# Editing a minibinder against a bacterial anticodon-binding domain

The binder covers a mixed surface on this bacterial anticodon-binding domain: an arginine-rich helix, neighbouring strands, and loops carrying both hydrophobic and charged side chains. It is a helical minibinder of 74 residues that meets the target with its third and fourth helices.

Target sequence: MEGETRVVLRFKPSLAPIKAAVLPLVKKDGMPDIAHRIYDELRGRFTMFYDDGGSIGRRYRRQDEAGTPFAITVDGQTTQDGTVTVRHRDTLAQDRVDAGALAAYLTERLEG

Starting binder: QTFGEVILEEIEKVKDKKLREIFRNGVLAVIKEKGSLSDDDFEDKFADLISKDVKANQVFLNLDNGYLIWERAQ

Folding the sequences together gives this model.
């Protein structure tokens, strides 16, 4: 094979069909509810995607294949302090960002 | 290398001795029981721990990300 299993479409962030995905880490402890709220709040300004299907790594891969530049993960820390992990498609860097600051975070990075 | 083999290598980089042992033993138990470790097995095994323990949550995300970094380097 060159059984191509993983492809990363490196759309310029401003041109990506989906700007960011919102992913509950697991379907426990209110994480899906928080993820839905974030999705609902951001979808008015950005083309967003919500995904709770399968393991987190598989979901990251699906977004990489779609060219989505950012993945927002709602996790166990989110339920404690309201912060989320934002994963950058190209660098695989993970930033911890206050959920209330996500719109500004995306605005700054999608213009760049 | 398999997903499980890469995850076990990443686990040995975890600095917290207690969490390193917890993740190592859990992964090895799944491999012993099922013959391998899939992404889904890894998440299912630790879902309760990571929902309740912030440090474990951070370690889990770093381990999963370590596999993705390895995968891209291939």
């Amino acid at each position: 094979m060159e059984g191509e299993t993983r492809v990363v479409l490196r759309f310029k962030p401003s041109l990506a069909p989906i700007k960011a995905a919102v992913l509950p880490l697991v379907k426990k402890d209110g994480m899906p509810d928080i993820a839905h709220r974030i999705y609902d709040e951001l979808r008015g300004r950005f083309t967003m995607f919500y995904d709770d299907g399968g393991s987190i790594g598989r979901r990251y891969r699906r977004q990489d294949e779609a060219g989505t530049p950012f993945a927002i993960t709602v996790d166990g820390q989110t339920t404690q302090d309201g912060t989320v992990t934002v994963r950058h498609r190209d660098t695989l860097a993970q930033d911890r960002v206050d959920a209330g600051a996500l719109a500004a975070y995306l605005t700054e990075r999608l213009e760049g | 290398q398999t997903f499980g083999e890469v995850i076990l290598e990443e686990i040995e980089k975890v600095k917290d001795k207690k969490l390193r042992e917890i993740f190592r033993n859990g992964v090895l138990a799944v491999i012993k029981e099922k013959g391998s470790l899939s992404d889904d097995d890894f998440e299912d095994k630790f879902a309760d721990l990571i929902s309740k323990d912030v440090k474990a949550n951070q370690v889990f995300l770093n381990l999963d990300n370590g596999y993705l970094i390895w995968e891209r380097a291939q």

Structures and binding changes alike come from a prediction model's assessment of each variant, not from measurement. Each variant is built on the best design so far, the working design, and compared with it.

## D39L + D40Q

Against the starting design, D39L + D40Q is predicted to bind more weakly. These helix 3 aspartates form salt bridges, D39 with target R61 and D40 with target R58. The leucine instead rests against target G57, and the glutamine only grazes target S55. Losing both acids beside a basic helix probably explains the decline.

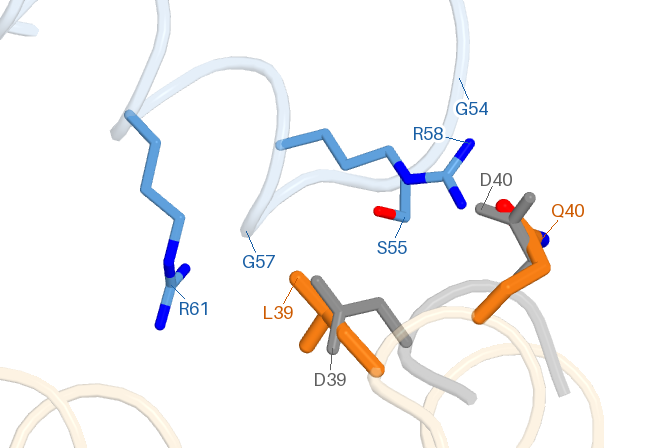
D39L + D40Q near target S55, G57, R58 and R61, with old side chains gray, new ones orange and target residues blue. Throughout, dashed lines are the polar contacts of just the one model drawn; the discussion ignores those that don't recur across predictions.

## K45L + D64I

The binder with K45L + D64I is predicted to outbind the working design by a wide margin. Binder position 45 makes no steady target contact with either side chain. On helix 4, the binder's D64 only brushes target I56, G57 and Y60, whereas isoleucine settles against I56 and Y60. Replacing a charge beside this hydrophobic patch is the likelier cause, though the edits are not tested separately. Both are carried forward.

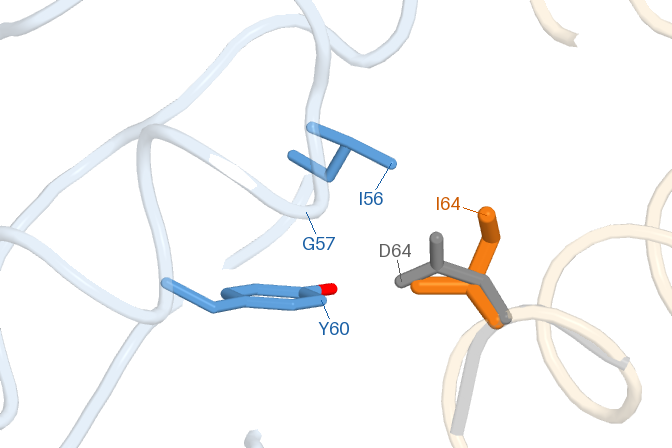
D64I beside target I56, G57 and Y60.

## N57Q + Y67V

For N57Q + Y67V, predicted affinity declines. Glutamine keeps the asparagine's hydrogen bonds to target D75 and the G76 backbone, and also reaches target L25. Binder position 67 skims target R61 either way. Elsewhere, binder Q58 loses its hydrogen bond to target Q77 and binder I64 leaves target I56, so helix 4 may sit less well.

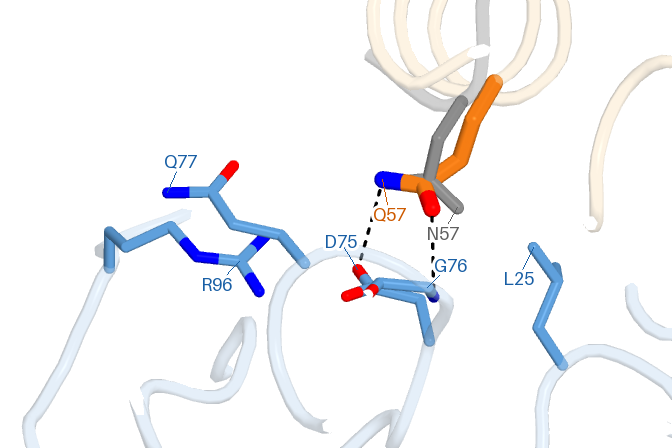
N57Q among target L25, D75, G76 and Q77.

## F3G + E71P

Consider F3G + E71P: modelled affinity is sharply lowered. Binder E71 forms salt bridges with target R6 and R61, and proline gives up both, touching target E4 instead. Position 3 has no steady target contact, but glycine there could loosen the binder's fold, just as proline could distort the end of helix 4.

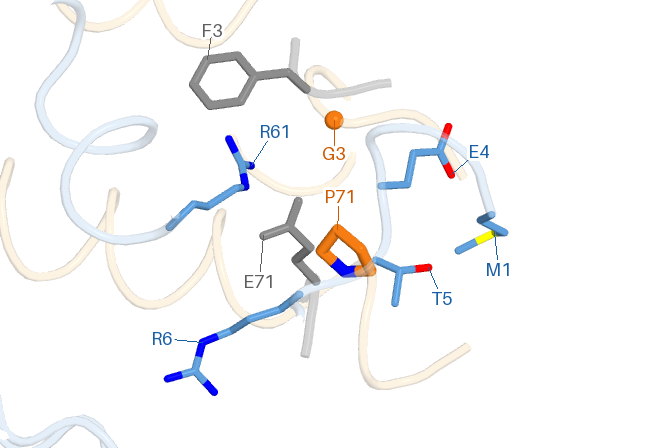
F3G + E71P, with target E4, R6 and R61.

## D48A + Y67S

The thing to know about D48A + Y67S is that it weakens the predicted interaction. Before and after, binder position 48 only grazes target K28, as 67 does target R61. Binder Q58 loses its hydrogen bond to target Q77, but contacts at the edited positions do not explain the result.

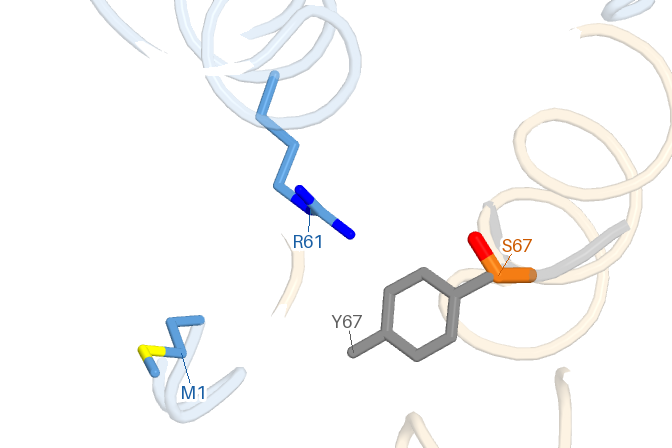
Y67S near target M1 and R61.

## L45K + I69K

After L45K + I69K, the binder is expected to hold more loosely. The restored K45 has no steady target contact. K69 lies against target L92 as the isoleucine does, but binder N65 loses its hydrogen bond to that leucine's backbone. A charge may suit this hydrophobic spot poorly, though the reversal at 45 could also matter.

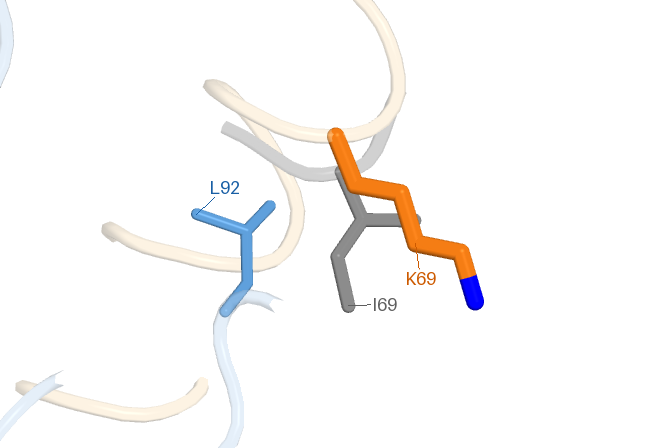
I69K beside target L92.

## S51D + I69N

Set against the working design, S51D + I69N is predicted to bind more weakly. Binder S51 hydrogen-bonds to target D29, and aspartate replaces that bond with a close pair of negative charges. N69 still meets target L92 but offers it a more polar surface. Either mismatch could contribute.

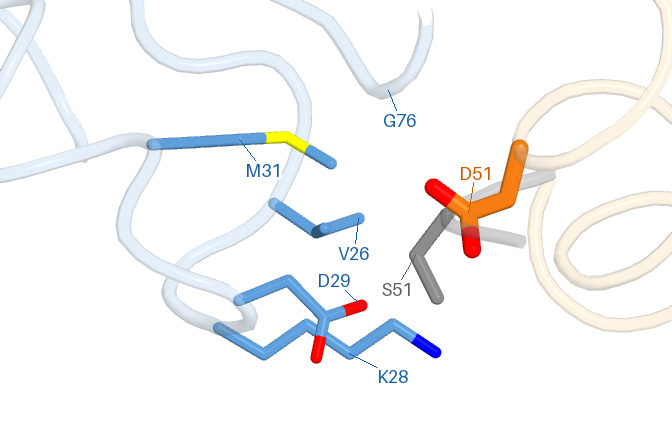
S51D near target K28, D29 and M31.

## V54H + E71D

The binder with V54H + E71D underperforms the working design in the prediction. Histidine keeps the valine's contact with target Q77 and adds Q80, while D71 retains the salt bridges to target R6 and R61. Those contacts give no clear reason. Binder N57 and Q58 do lose hydrogen bonds to target G76 and Q77, perhaps because helix 4 shifts.

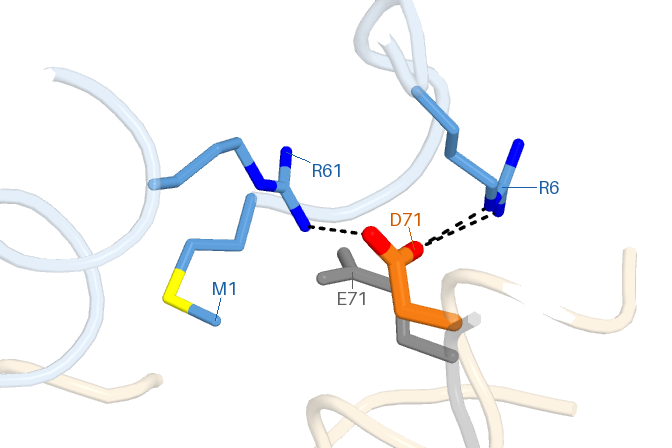
E71D beside target R6 and R61.

## N57E + L61F

For N57E + L61F, computed affinity falls steeply. In the working design, binder N57 hydrogen-bonds to target D75 and G76, and binder L61 sits loosely near target L25 and T85. The variant cannot be placed reliably, so its contacts are unknown. Repulsion between the new glutamate and target D75 is a reasonable guess.

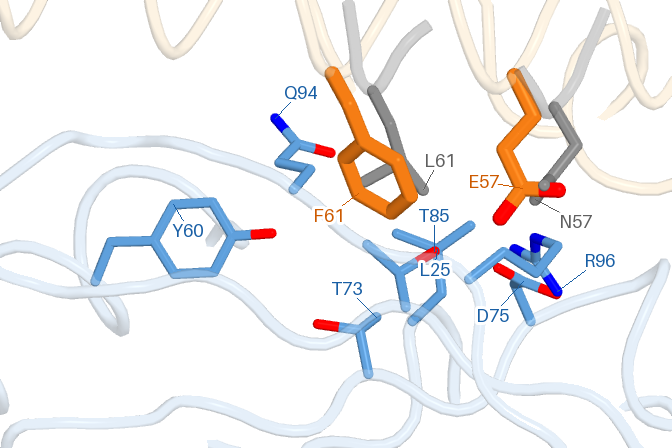
N57E + L61F, with target L25, T73, D75 and T85.

## D39I + L68Q

Take D39I + L68Q: predicted affinity is lowered. Isoleucine touches target G57 and R58 but forfeits the aspartate's salt bridge to target R61. Binder L68 lies against target Y60 and R61; glutamine keeps the Y60 contact and hydrogen-bonds to target R87 and the G57 backbone. The new bonds apparently do not repay the lost charge pairing and hydrophobic cover.

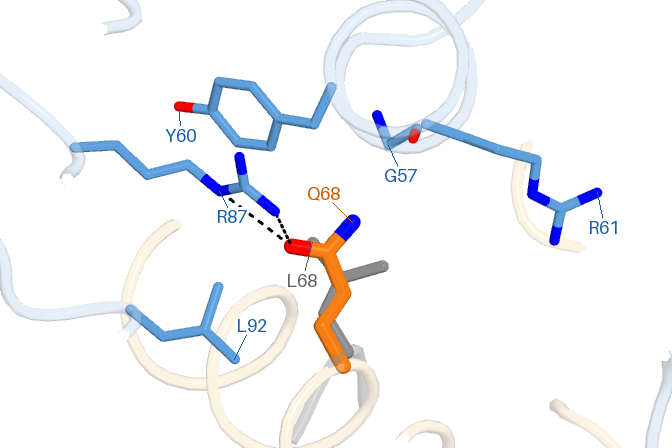
L68Q among target G57, Y60, R61 and R87.

## E43W + I50Y

What E43W + I50Y does is greatly weaken the modelled interaction. Binder E43 lies against target V26 and S55 and hydrogen-bonds to the I56 backbone. Tryptophan touches target S55 and G57 without that bond. Binder I50 contacts target L25, whereas tyrosine finds no steady partner, and neighbouring S51 loses its bond to target D29. Together, the two rings may unseat helix 3.

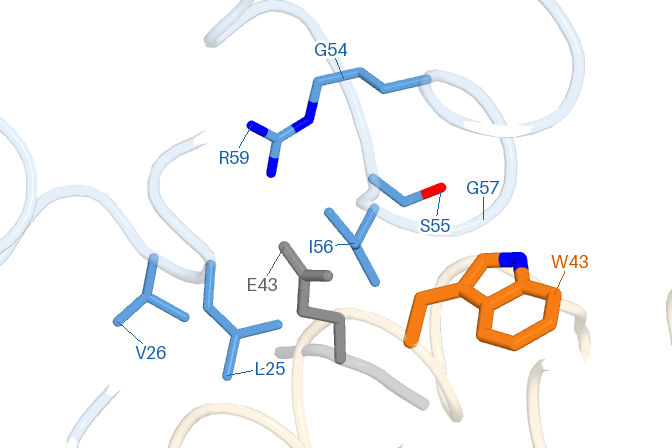
E43W near target V26, S55, I56 and G57.

## V30K + E43Y

After V30K + E43Y, the binder is expected to bind about as before. Binder position 30 stays off the interface. Tyrosine gives up the glutamate's bond to target I56 but lies against V26, S55 and I56, and hydrogen-bonds to target R59 and the L25 backbone. Binder I64 loses contact with target I56. The exchange looks roughly even, and neither edit is kept.

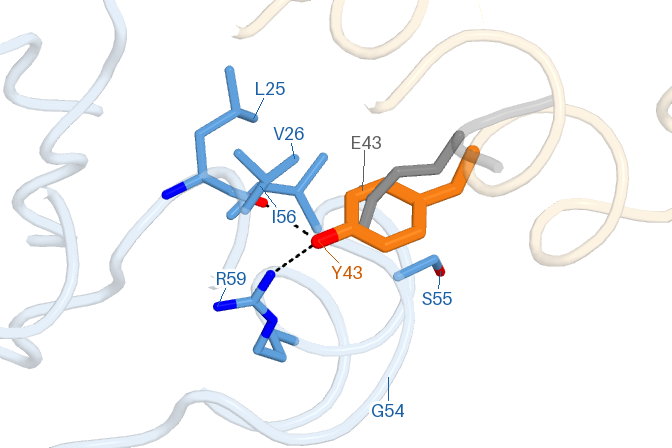
E43Y among target L25, V26, S55, I56 and R59.

## S51G + R72M

Compared with the working design, S51G + R72M is predicted to bind far more weakly. Binder R72 lies against target V8 and L92, forms a salt bridge with target D64, and hydrogen-bonds to the backbone of target R89 and D90. Methionine keeps only the L92 contact. Glycine also removes the serine's bond to target D29, so lost polar anchors on both helices probably contribute.

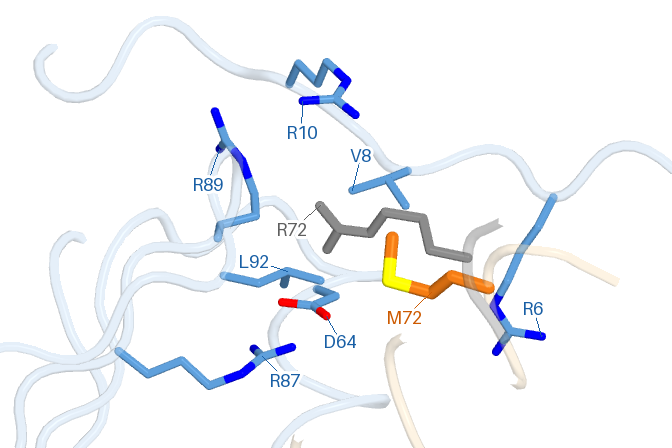
R72M near target V8, D64, R89 and L92.

## E43V + R72H

The binder with E43V + R72H falls far short of the working design in predicted binding. Valine touches target S55 but cannot make the glutamate's bond to the I56 backbone. Histidine scarcely reaches target D64 and loses the arginine's other contacts. This again suggests that arginine's length and charge suit position 72, despite target R10 and R87 nearby.

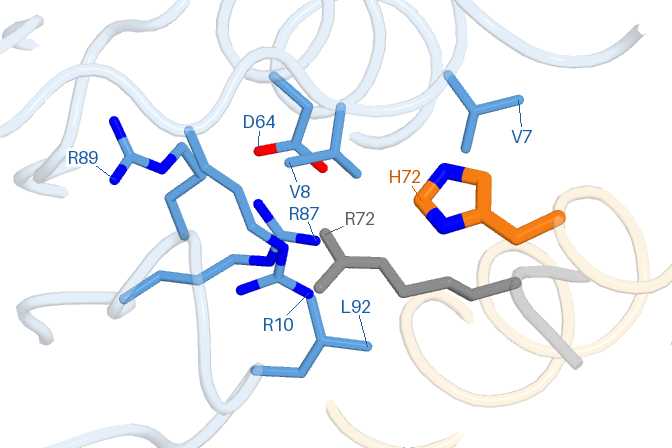
R72H near target R10, D64, R87 and R89.

## E43D + L61F

For E43D + L61F, modelled affinity declines. Aspartate keeps the bond to the target's I56 backbone but no longer reaches V26. Phenylalanine presses against target L25, T73, T85 and Q94, where leucine makes only glancing contact. However, binder I64 leaves target Y60 and binder N65 loses its bond to target L92. Either the shorter acid or the rigid ring could be responsible.

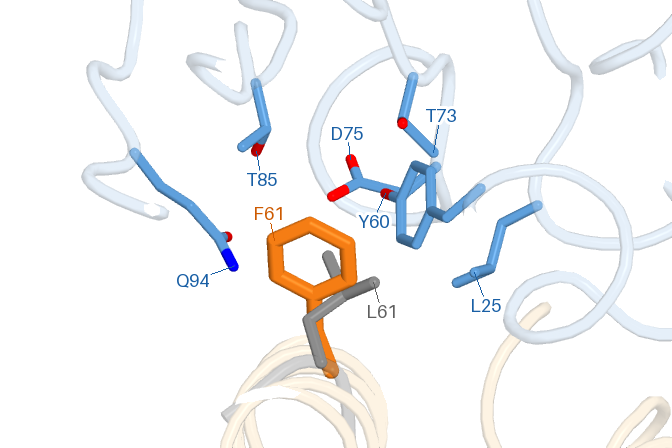
L61F among target L25, T73, T85 and Q94.

## E43Y + E71Y

Consider E43Y + E71Y: predicted affinity is essentially unchanged. Y43 again trades the bond to target I56 for bonds to L25 and R59. Y71 loses the salt bridges to target R6 and R61 but lies against both, with a backbone hydrogen bond to R6. Aromatic rings often pair well with arginine, which may compensate. Neither edit is kept.

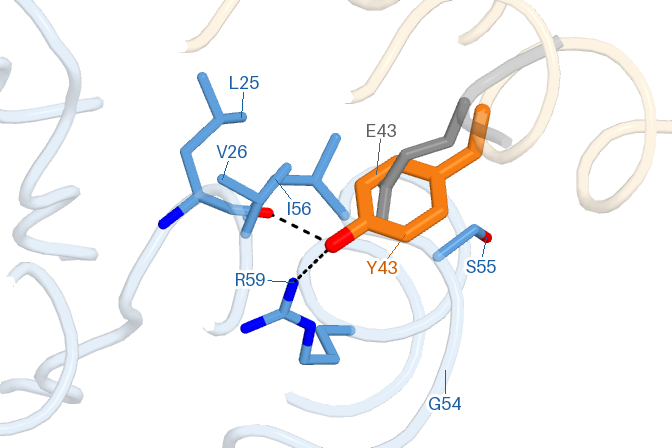
E43Y beside target L25, S55, I56 and R59.

## D39E + L61M

The thing to know about D39E + L61M is that it strengthens the predicted interaction. Glutamate keeps the salt bridge to target R61 and gains a hydrogen bond to target S55, which binder D40 gives up. Methionine fits against target L25 and T73, where leucine sits loosely. Extra reach with similar chemistry may help at either position. Both edits are carried forward.

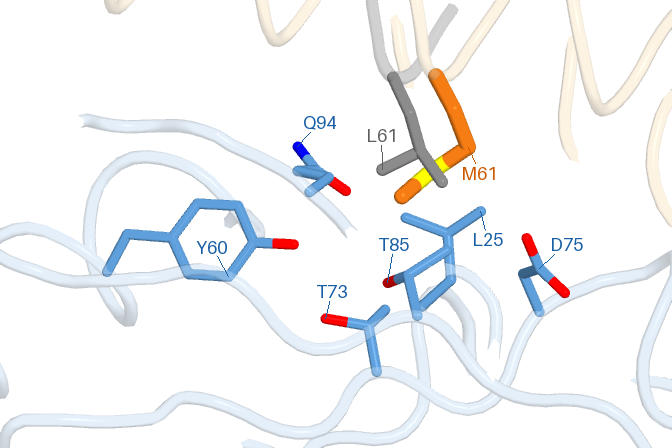
L61M among target L25, Y60, T73 and T85.

## A47E + N57Q

After A47E + N57Q, the binder is expected to hold much more loosely. E47 keeps the alanine's contacts with target V26 and K28 and adds a salt bridge to K28. Q57 keeps the bonds to target D75 and G76 and reaches L25. Binder E39 loses its bond to target S55, and packing against target D29 and Q80 loosens, but the contacts do not explain so large a drop.

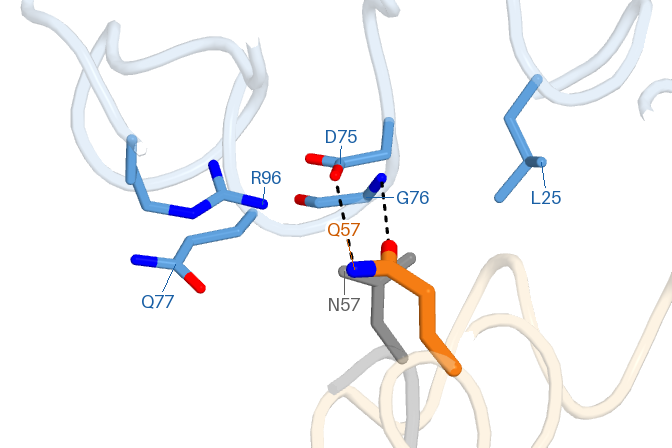
N57Q beside target L25, D75 and G76.

## The design with D39E + K45L + L61M + D64I

The best design overall carries these four edits. It is predicted to bind far better than the start, with a confidently modelled interface.

Final binder: QTFGEVILEEIEKVKDKKLREIFRNGVLAVIKEKGSLSEDDFEDLFADLISKDVKANQVFMNLINGYLIWERAQ

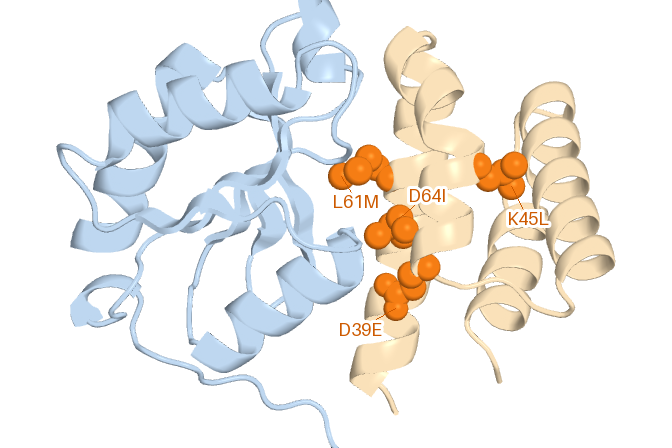
The final complex, with the target pale blue, the binder pale orange, and the side chains changed by D39E + K45L + L61M + D64I as orange spheres.

## What this target wants from a binder

The predictions favor a hydrophobic centre: binder I50, F60 and M61 around target L25, I64 against target I56, L68 against target Y60, and I69 against target L92. Binder L45 is retained too, with no evident interface role.

Around that centre they favor matched polar groups: acids at binder 39 and 40 for target R61 and R58, serine at 51 for target D29, asparagine at 57 for target D75, and arginine at 72 for target D64. Binder positions 43 and 71 appear to accept either glutamate or tyrosine.

Because every edit comes paired with another, single-position preferences remain inferences. The predictions nonetheless argue against removing the binder's acid at 39 or arginine at 72, placing acids at 51 or 57 opposite target aspartates, lengthening 57, making 68 or 69 polar, or putting proline at 71. They also give no reason to chase new contacts for their own sake, since several variants gain some while disturbing others and fare worse.